# Side-chain replacements in a minibinder for an Acidianus exosome protein

The target was an exosome protein from the archaeon Acidianus, or possibly one domain of it.

Target sequence: MKVSSISILVFCYETEDYDKIINAINLFFKDFMDYITVSKNSVDGHYGDKIVLIKYEIKGKIAEKLFSYILSNLDRADLLYFISTIDDRLEKSKIHMRIDKQKFLSEQKLSLRDSDDIIKIIISSVGGTKIVKKELNDLVNRNLHT

Starting binder, 63 residues: MKTLEEKTEIVYEALKERGVSFDFGSGSPEENRKETKRQLEKLIEVLGDEEDLAEFLIDNFSN

Modelled complex:
Amino acid sequence: MKVSSISILVFCYETEDYDKIINAINLFFKDFMDYITVSKNSVDGHYGDKIVLIKYEIKGKIAEKLFSYILSNLDRADLLYFISTIDDRLEKSKIHMRIDKQKFLSEQKLSLRDSDDIIKIIISSVGGTKIVKKELNDLVNRNLHT
Amino acid sequence: MKTLEEKTEIVYEALKERGVSFDFGSGSPEENRKETKRQLEKLIEVLGDEEDLAEFLIDNFSN
Repeated sequence: MKVSSISILVFCYETEDYDKIINAINLFFKDFMDYITVSKNSVDGHYGDKIVLIKYEIKGKIAEKLFSYILSNLDRADLLYFISTIDDRLEKSKIHMRIDKQKFLSEQKLSLRDSDDIIKIIISSVGGTKIVKKELNDLVNRNLHT
Repeated sequence: MKTLEEKTEIVYEALKERGVSFDFGSGSPEENRKETKRQLEKLIEVLGDEEDLAEFLIDNFSN
């Protein structure tokens, strides 16, 4: 599957430890950090609380390796859930994954979560939606057999 | 190519359609709308893609 870029998005709320979030992400993705651009800005939230948006972005051929790394770190139940809901995860040529933020911060574990307060991973692929869906199905199935 | 203002409007309307709003305690709805758009511009500069930003905000702020 051809991947052009990956973006990892997370909010840091006013009550949260920014360094804890950054350190957790940097540790989990340590082998890729030389290829990642980190950016951030802060805004007021729904109730006036200050919130920081953090983006990790990777482009080029290394992004394909990062996507393989992400898939290899999801357990079998999550991989099966992801593929069974694939139509809800694909928009155009982009794959959207929602990761349990608090579980990631506490356990260094990727777990899928379909509610609020998530880490969002957006994988930008090359090709039409039908081709991306087929190739994603093939890739996920290979990961299920390991 | 869309301008920053056009991208901001797209995000603002997507949030409004989904019932996601920001309240800055301003004296009027117009002043609050202007401040909301100003804040959204800051996020668009980080993310770059207005549809991705709108979905991320909806993911985090919808009930």

The site lay mostly on target strands, where nonpolar L9, F11, V43, L53 and I118 were accompanied by basic K55, K92, K94, R98 and K120. The binder met it chiefly through its second and third helices and the loop between them. All structures and binding effects described here came from computation, not experiment.

## Step 1: N60→W + F61→L

In this binder, N60→W + F61→L was predicted to reduce binding. Both original third-helix residues had rested against target F11, and the variant yielded no reliable bound structure. Bulky tryptophan may have crowded the interface, but the two effects could not be separated. The starting design was retained.

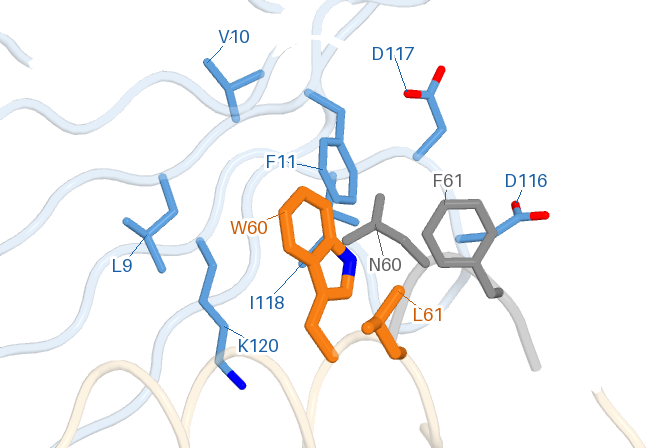
N60→W + F61→L superimposed on the earlier pose near target F11 and I118, with old side chains gray, new ones orange and target residues blue. Dashes in these pictures mark polar contacts in a single prediction; some don't hold up in repeat predictions, and the text doesn't count them.

## Step 2: G48→E

For predicted binding, G48→E was highly beneficial, and it was carried forward. Neither residue at this loop position made lasting contact with the target. Elsewhere, binder F24 gained packing against target V43 and G45, and binder E45 hydrogen-bonded to target N41. Replacing flexible glycine may have steadied the loop, or the added negative charge may have suited the basic site.

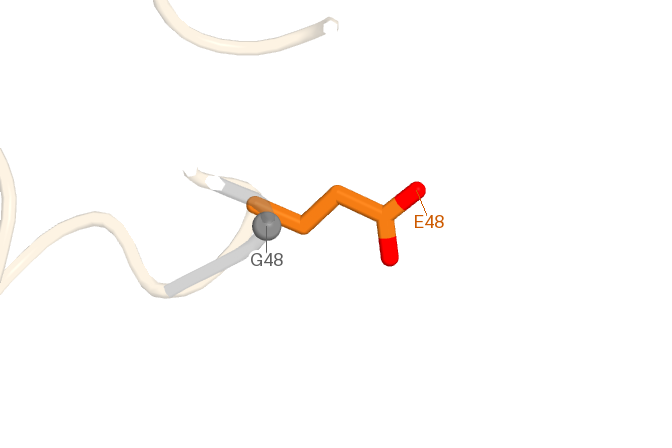
G48→E, with no target residue near enough to draw.

## Step 3: F56→W

With F56→W, the binder's expected affinity fell sharply, and the replacement was discarded. The third-helix phenylalanine had nestled among target L9, V10, F11, L53 and K120. Tryptophan gave no dependable pose, suggesting that its larger ring did not fit this patch.

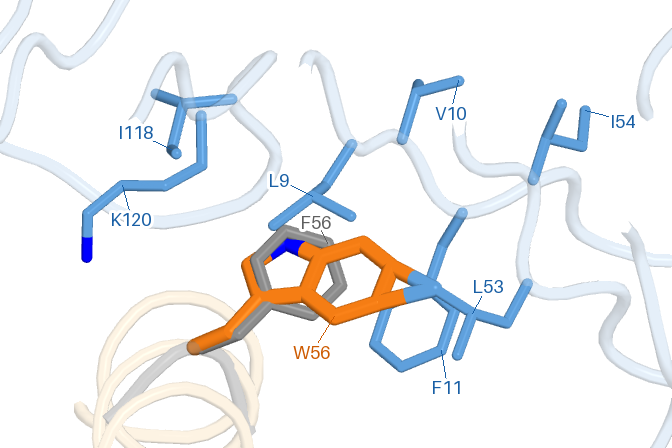
F56→W beside target L9, F11, L53 and K120.

## Step 4: E55→D

In this binder, E55→D did not appreciably alter modelled binding and was not kept. The shorter acid on the third helix lost the salt bridge to target K120 while staying near the like charge of target E91. That bridge apparently contributed little.

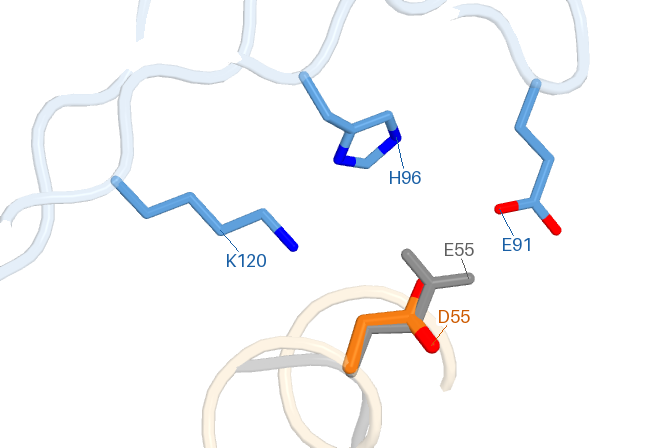
E55→D near target E91 and K120.

## Step 5: F56→G

As far as predicted binding went, F56→G was severely detrimental and was rejected. No convincing complex formed. Glycine removed the side chain that had covered target L9, F11 and L53, probably leaving a void and also weakening the helix.

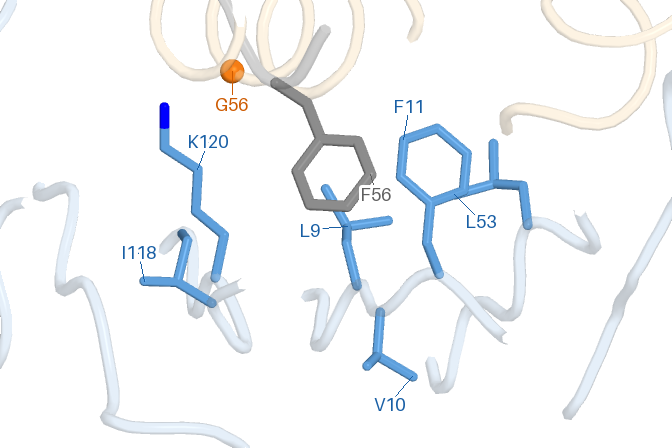
F56→G overlaid on the earlier pose, facing target L9, F11 and L53.

## Step 6: F61→V

When the binder carried F61→V, its computed affinity held steady, so the best design so far stood. Phenylalanine had lain against target F11, Y13 and I51, whereas the smaller valine made no persistent contact. Binder E55 also lost its interactions with target E91 and K120. Packing at this end of the third helix seemed dispensable.

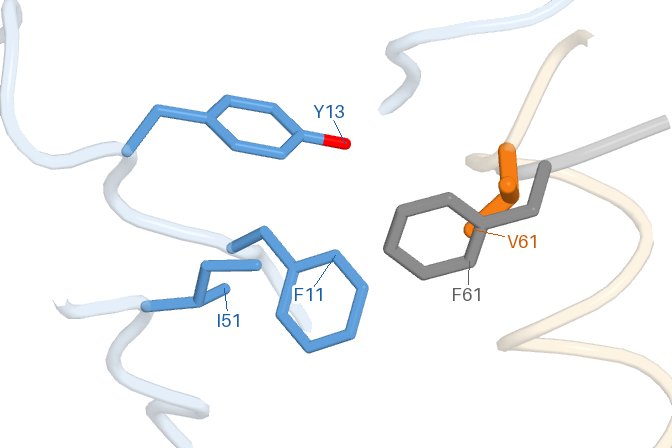
F61→V near target F11, Y13 and I51.

## Step 7: K42→Y + E55→P

In this binder, K42→Y + E55→P greatly reduced predicted binding, and both were dropped. Second-helix K42 had hydrogen-bonded to target N41 and the backbone of target S42, while binder E55 had paired with target K120. The variant could not be placed with confidence. Proline may have disrupted the third helix, although tyrosine could also have been responsible.

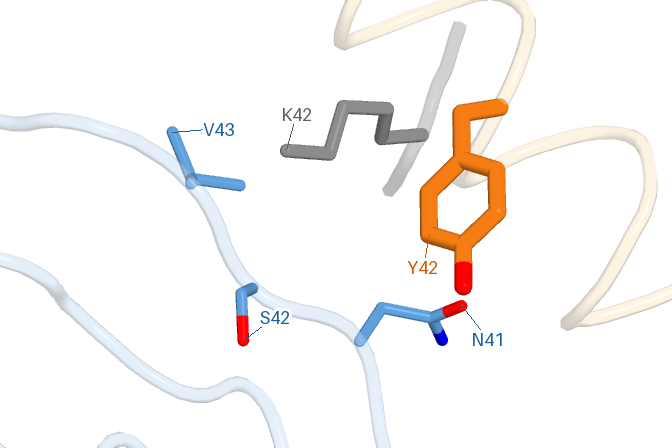
K42→Y beside target N41, S42 and V43.

## Step 8: L47→E

For modelled binding, L47→E was beneficial, and it joined the best design so far. The loop leucine had packed against target L9. Glutamate kept that contact and added packing and a salt bridge with target K55, which plausibly explained the gain. Binder V46 exchanged its backbone hydrogen bond to that lysine for packing, binder F56 reached target I118, and binder E55 lost its bridge to target K120.

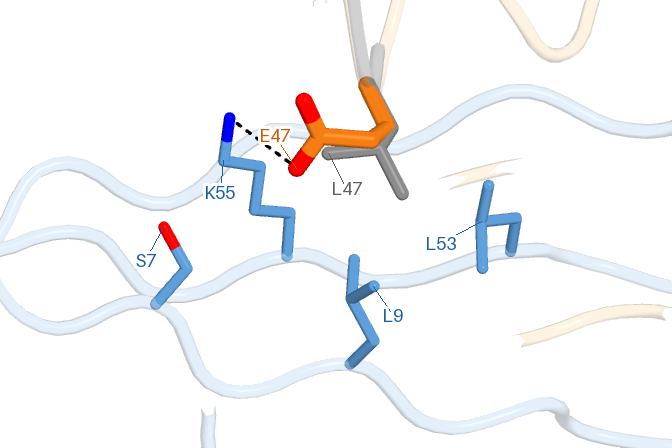
L47→E near target L9, L53 and K55.

## Step 9: D59→I

With D59→I, expected affinity stayed about level, and the replacement was not adopted. Isoleucine preserved this third-helix position's packing against target R98 and I118 but gave up the salt bridges to target R98 and K120. Binder E55 regained its bridge to target K120 and binder F61 packed more extensively, perhaps compensating.

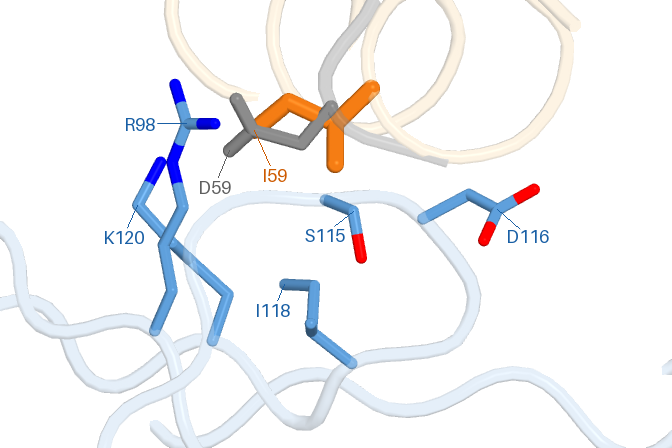
D59→I among target R98, I118 and K120.

## Step 10: L43→N + D59→E

In this binder, L43→N + D59→E was predicted to weaken binding greatly and was discarded. Second-helix L43 had covered target V43 and L53, and binder D59 had paired with target R98 and K120. No trustworthy pose remained. Polar asparagine on a nonpolar patch was the likelier cause, since glutamate conserved the charge, but neither was tested alone.

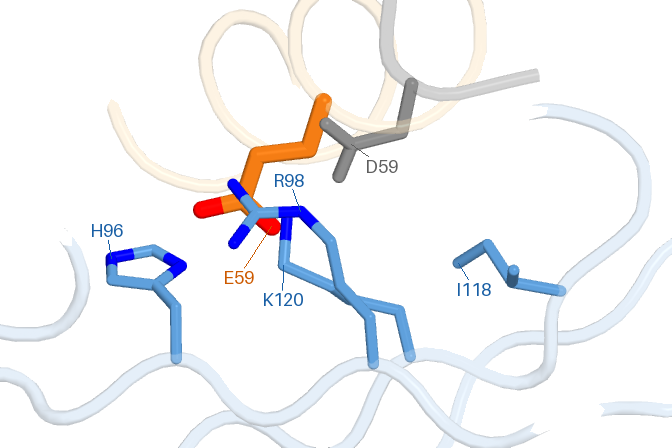
D59→E laid onto the earlier pose near target R98, I118 and K120.

## Step 11: E47→F

In terms of computed binding, E47→F was strongly detrimental, so glutamate stayed. Phenylalanine could not reproduce the salt bridge to target K55, and the binding mode became uncertain. Lost charge and added bulk may both have mattered.

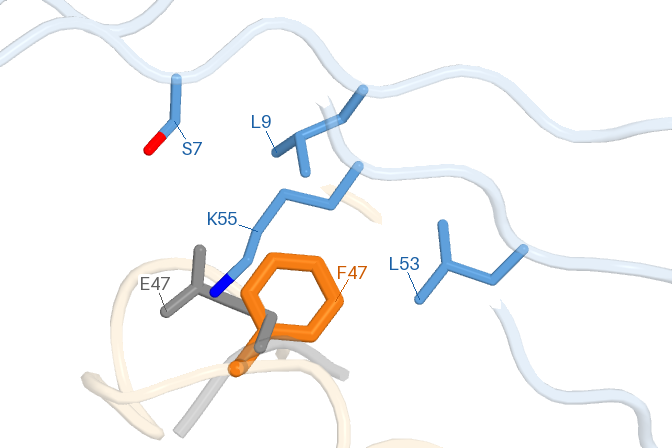
E47→F near target L9, L53 and K55.

## Step 12: E55→D + L57→I

Once the binder carried E55→D + L57→I, its predicted affinity rose, and both were carried forward. Binder D55 remained near target E91, as the glutamate had been. Third-helix I57 only grazed target F11, against which leucine had packed. Binder F61 gained contact with target Y13, while binder D52 lost packing against target K94. These shifts did not clearly explain the gain. E55→D had been neutral in an earlier design, but L57→I was never tried alone, so the credit belonged to the pair.

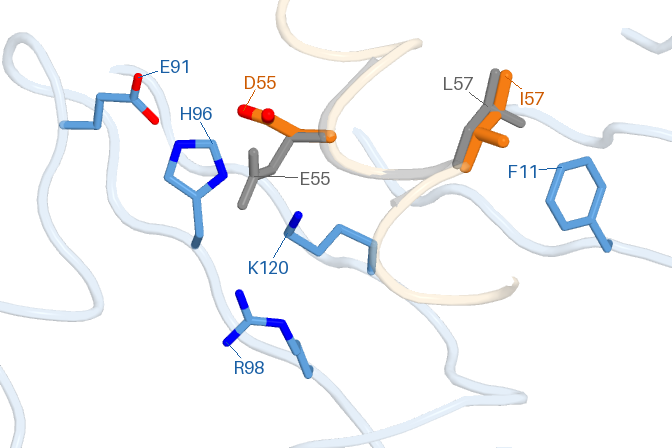
E55→D + L57→I near target F11, E91 and K120.

## Step 13: F56→L

In this binder, F56→L left modelled binding much the same and was not kept. Leucine held on to target L9, F11, L53 and K120, though not V10 or I118. Binder N60 gained packing against target I118 and lost a hydrogen bond to the backbone of target D117. Taken with the tryptophan and glycine results, this suggested that the patch needed a hydrophobic side chain of moderate size, not necessarily an aromatic one.

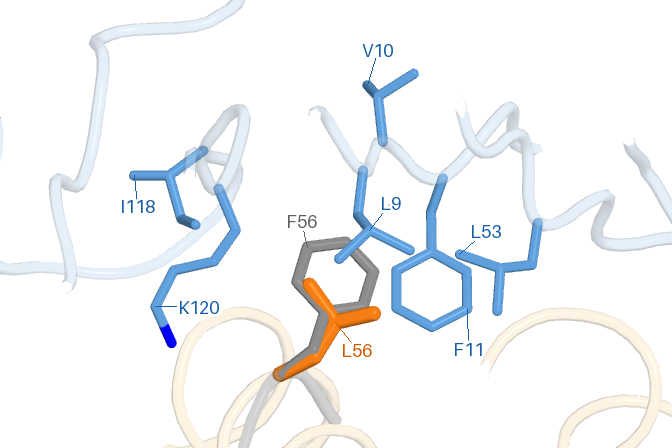
F56→L facing target L9, F11, L53 and K120.

## Step 14: R33→E + D52→I

As far as predicted binding went, R33→E + D52→I was neutral, and neither was adopted. Second-helix position 33 had no stable target contact with either charge. On the third helix, I52 traded aspartate's salt bridge to target K94 for packing and still touched target I122. Binder D49 also lost its bridge to that lysine, and binder D23 its backbone hydrogen bond with target H46.

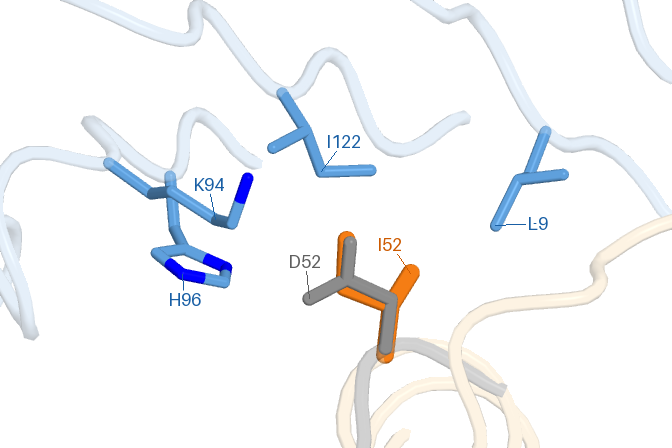
D52→I near target K94 and I122.

## Step 15: S62→G

With S62→G, computed affinity held steady, and serine was retained. Neither residue engaged the target from this position near the binder's C terminus, where extra flexibility presumably cost little.

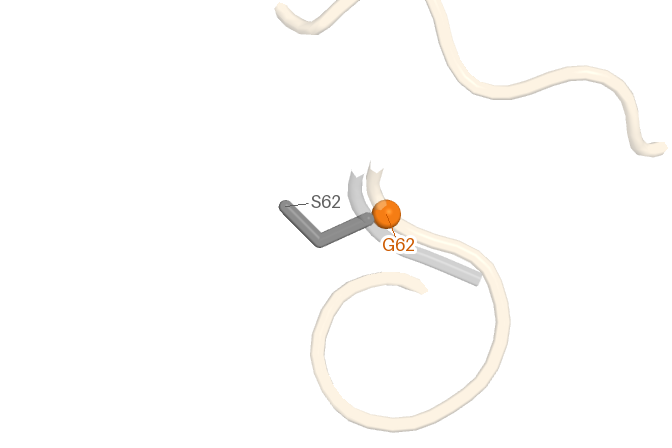
S62→G, with no target residue within drawing distance.

## Step 16: D52→I

In this binder, D52→I alone did not noticeably change predicted binding and was set aside. Isoleucine again packed against target K94 and I122. The salt bridges from binder positions 49 and 52 to that lysine disappeared, as did a hydrogen bond from binder D23 to target H46. Nonpolar contact with the lysine's long side chain may have offset the losses.

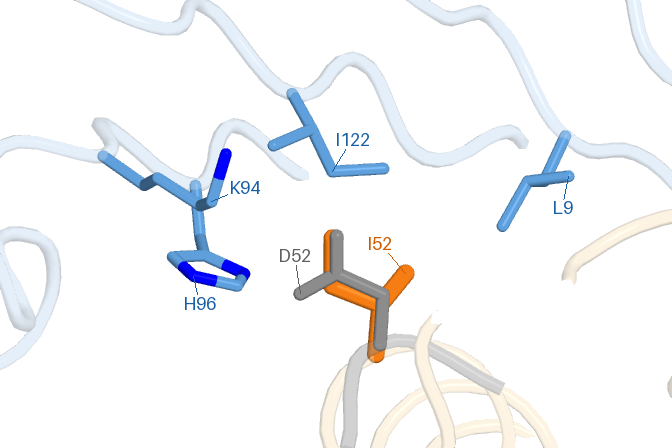
D52→I beside target L9, K94 and I122.

## Step 17: E47→F

For modelled binding, E47→F in the updated design was highly detrimental and was rejected again. This time a pose emerged, with phenylalanine against target L9 and L53 and no salt bridge to target K55. Binder D23 lost its hydrogen bonds with target H46, and binder K42 its packing against target N41. The added hydrophobic contact apparently could not make up for these losses.

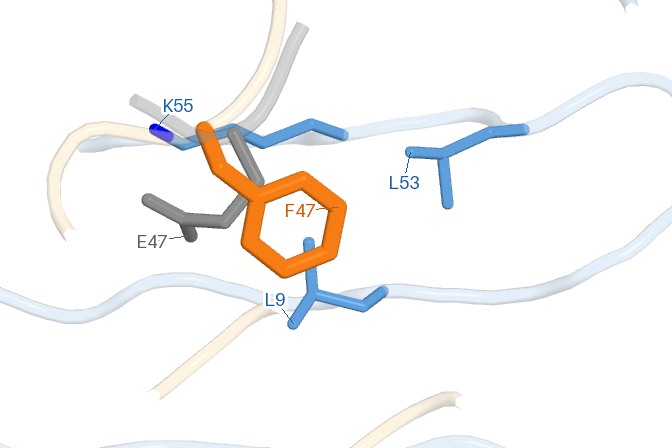
E47→F beside target L9, L53 and K55.

## Step 18: R18→E

When the binder carried R18→E, its expected affinity was essentially unchanged, and arginine stayed. Neither side chain at this first-helix position kept contact with the target, so negative charge alone seemed to bring no advantage here.

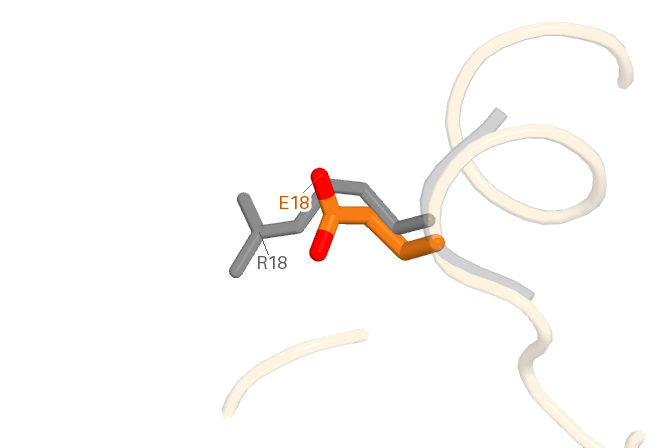
R18→E, with no target residue close enough to show.

## Step 19: K34→Q

In this binder, K34→Q had little effect on predicted binding and was not taken up. This second-helix position made no sustained target contact before or after, consistent with its tolerating the loss of charge.

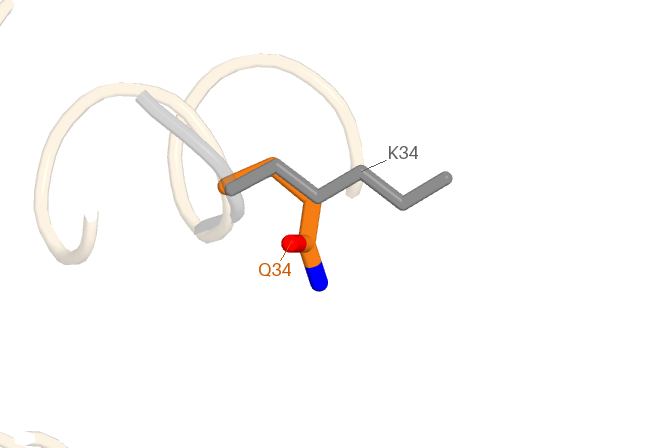
K34→Q, with no target residue in drawing range.

## What the target wanted from a binder

The best design overall came from step 12 and carried L47→E + G48→E + E55→D + L57→I. Its interface was modelled with confidence, and its predicted binding was far better than that of the start.

Final sequence: MKTLEEKTEIVYEALKERGVSFDFGSGSPEENRKETKRQLEKLIEVEEDEEDLADFIIDNFSN

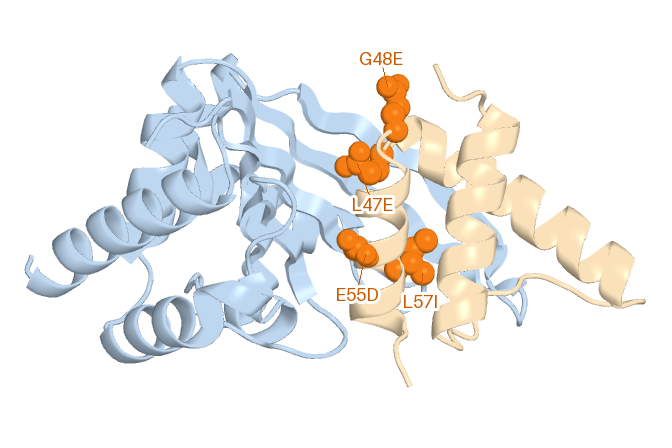
The whole final complex, with the target pale blue, the binder pale orange and side chains that differ from the start as orange spheres.

The predictions favored phenylalanine or leucine at binder position 56, over target L9, F11 and L53, and glutamate at position 47, opposite target K55. They also favored glutamate over glycine at position 48, despite its lack of direct contact, and the pairing of D55 with I57. Binder F24, L43 and V46 supplied further nonpolar packing, while D23, Q39, K42, E45 and N60 supplied hydrogen bonds, although none was varied alone. Positions 52 and 59 accepted either aspartate or isoleucine, and positions 18, 33, 34, 61 and 62 tolerated the replacements tried.

The predictions argued against tryptophan or glycine at position 56 and phenylalanine at position 47. They also disfavored N60→W + F61→L, K42→Y + E55→P and L43→N + D59→E, each judged only as a pair.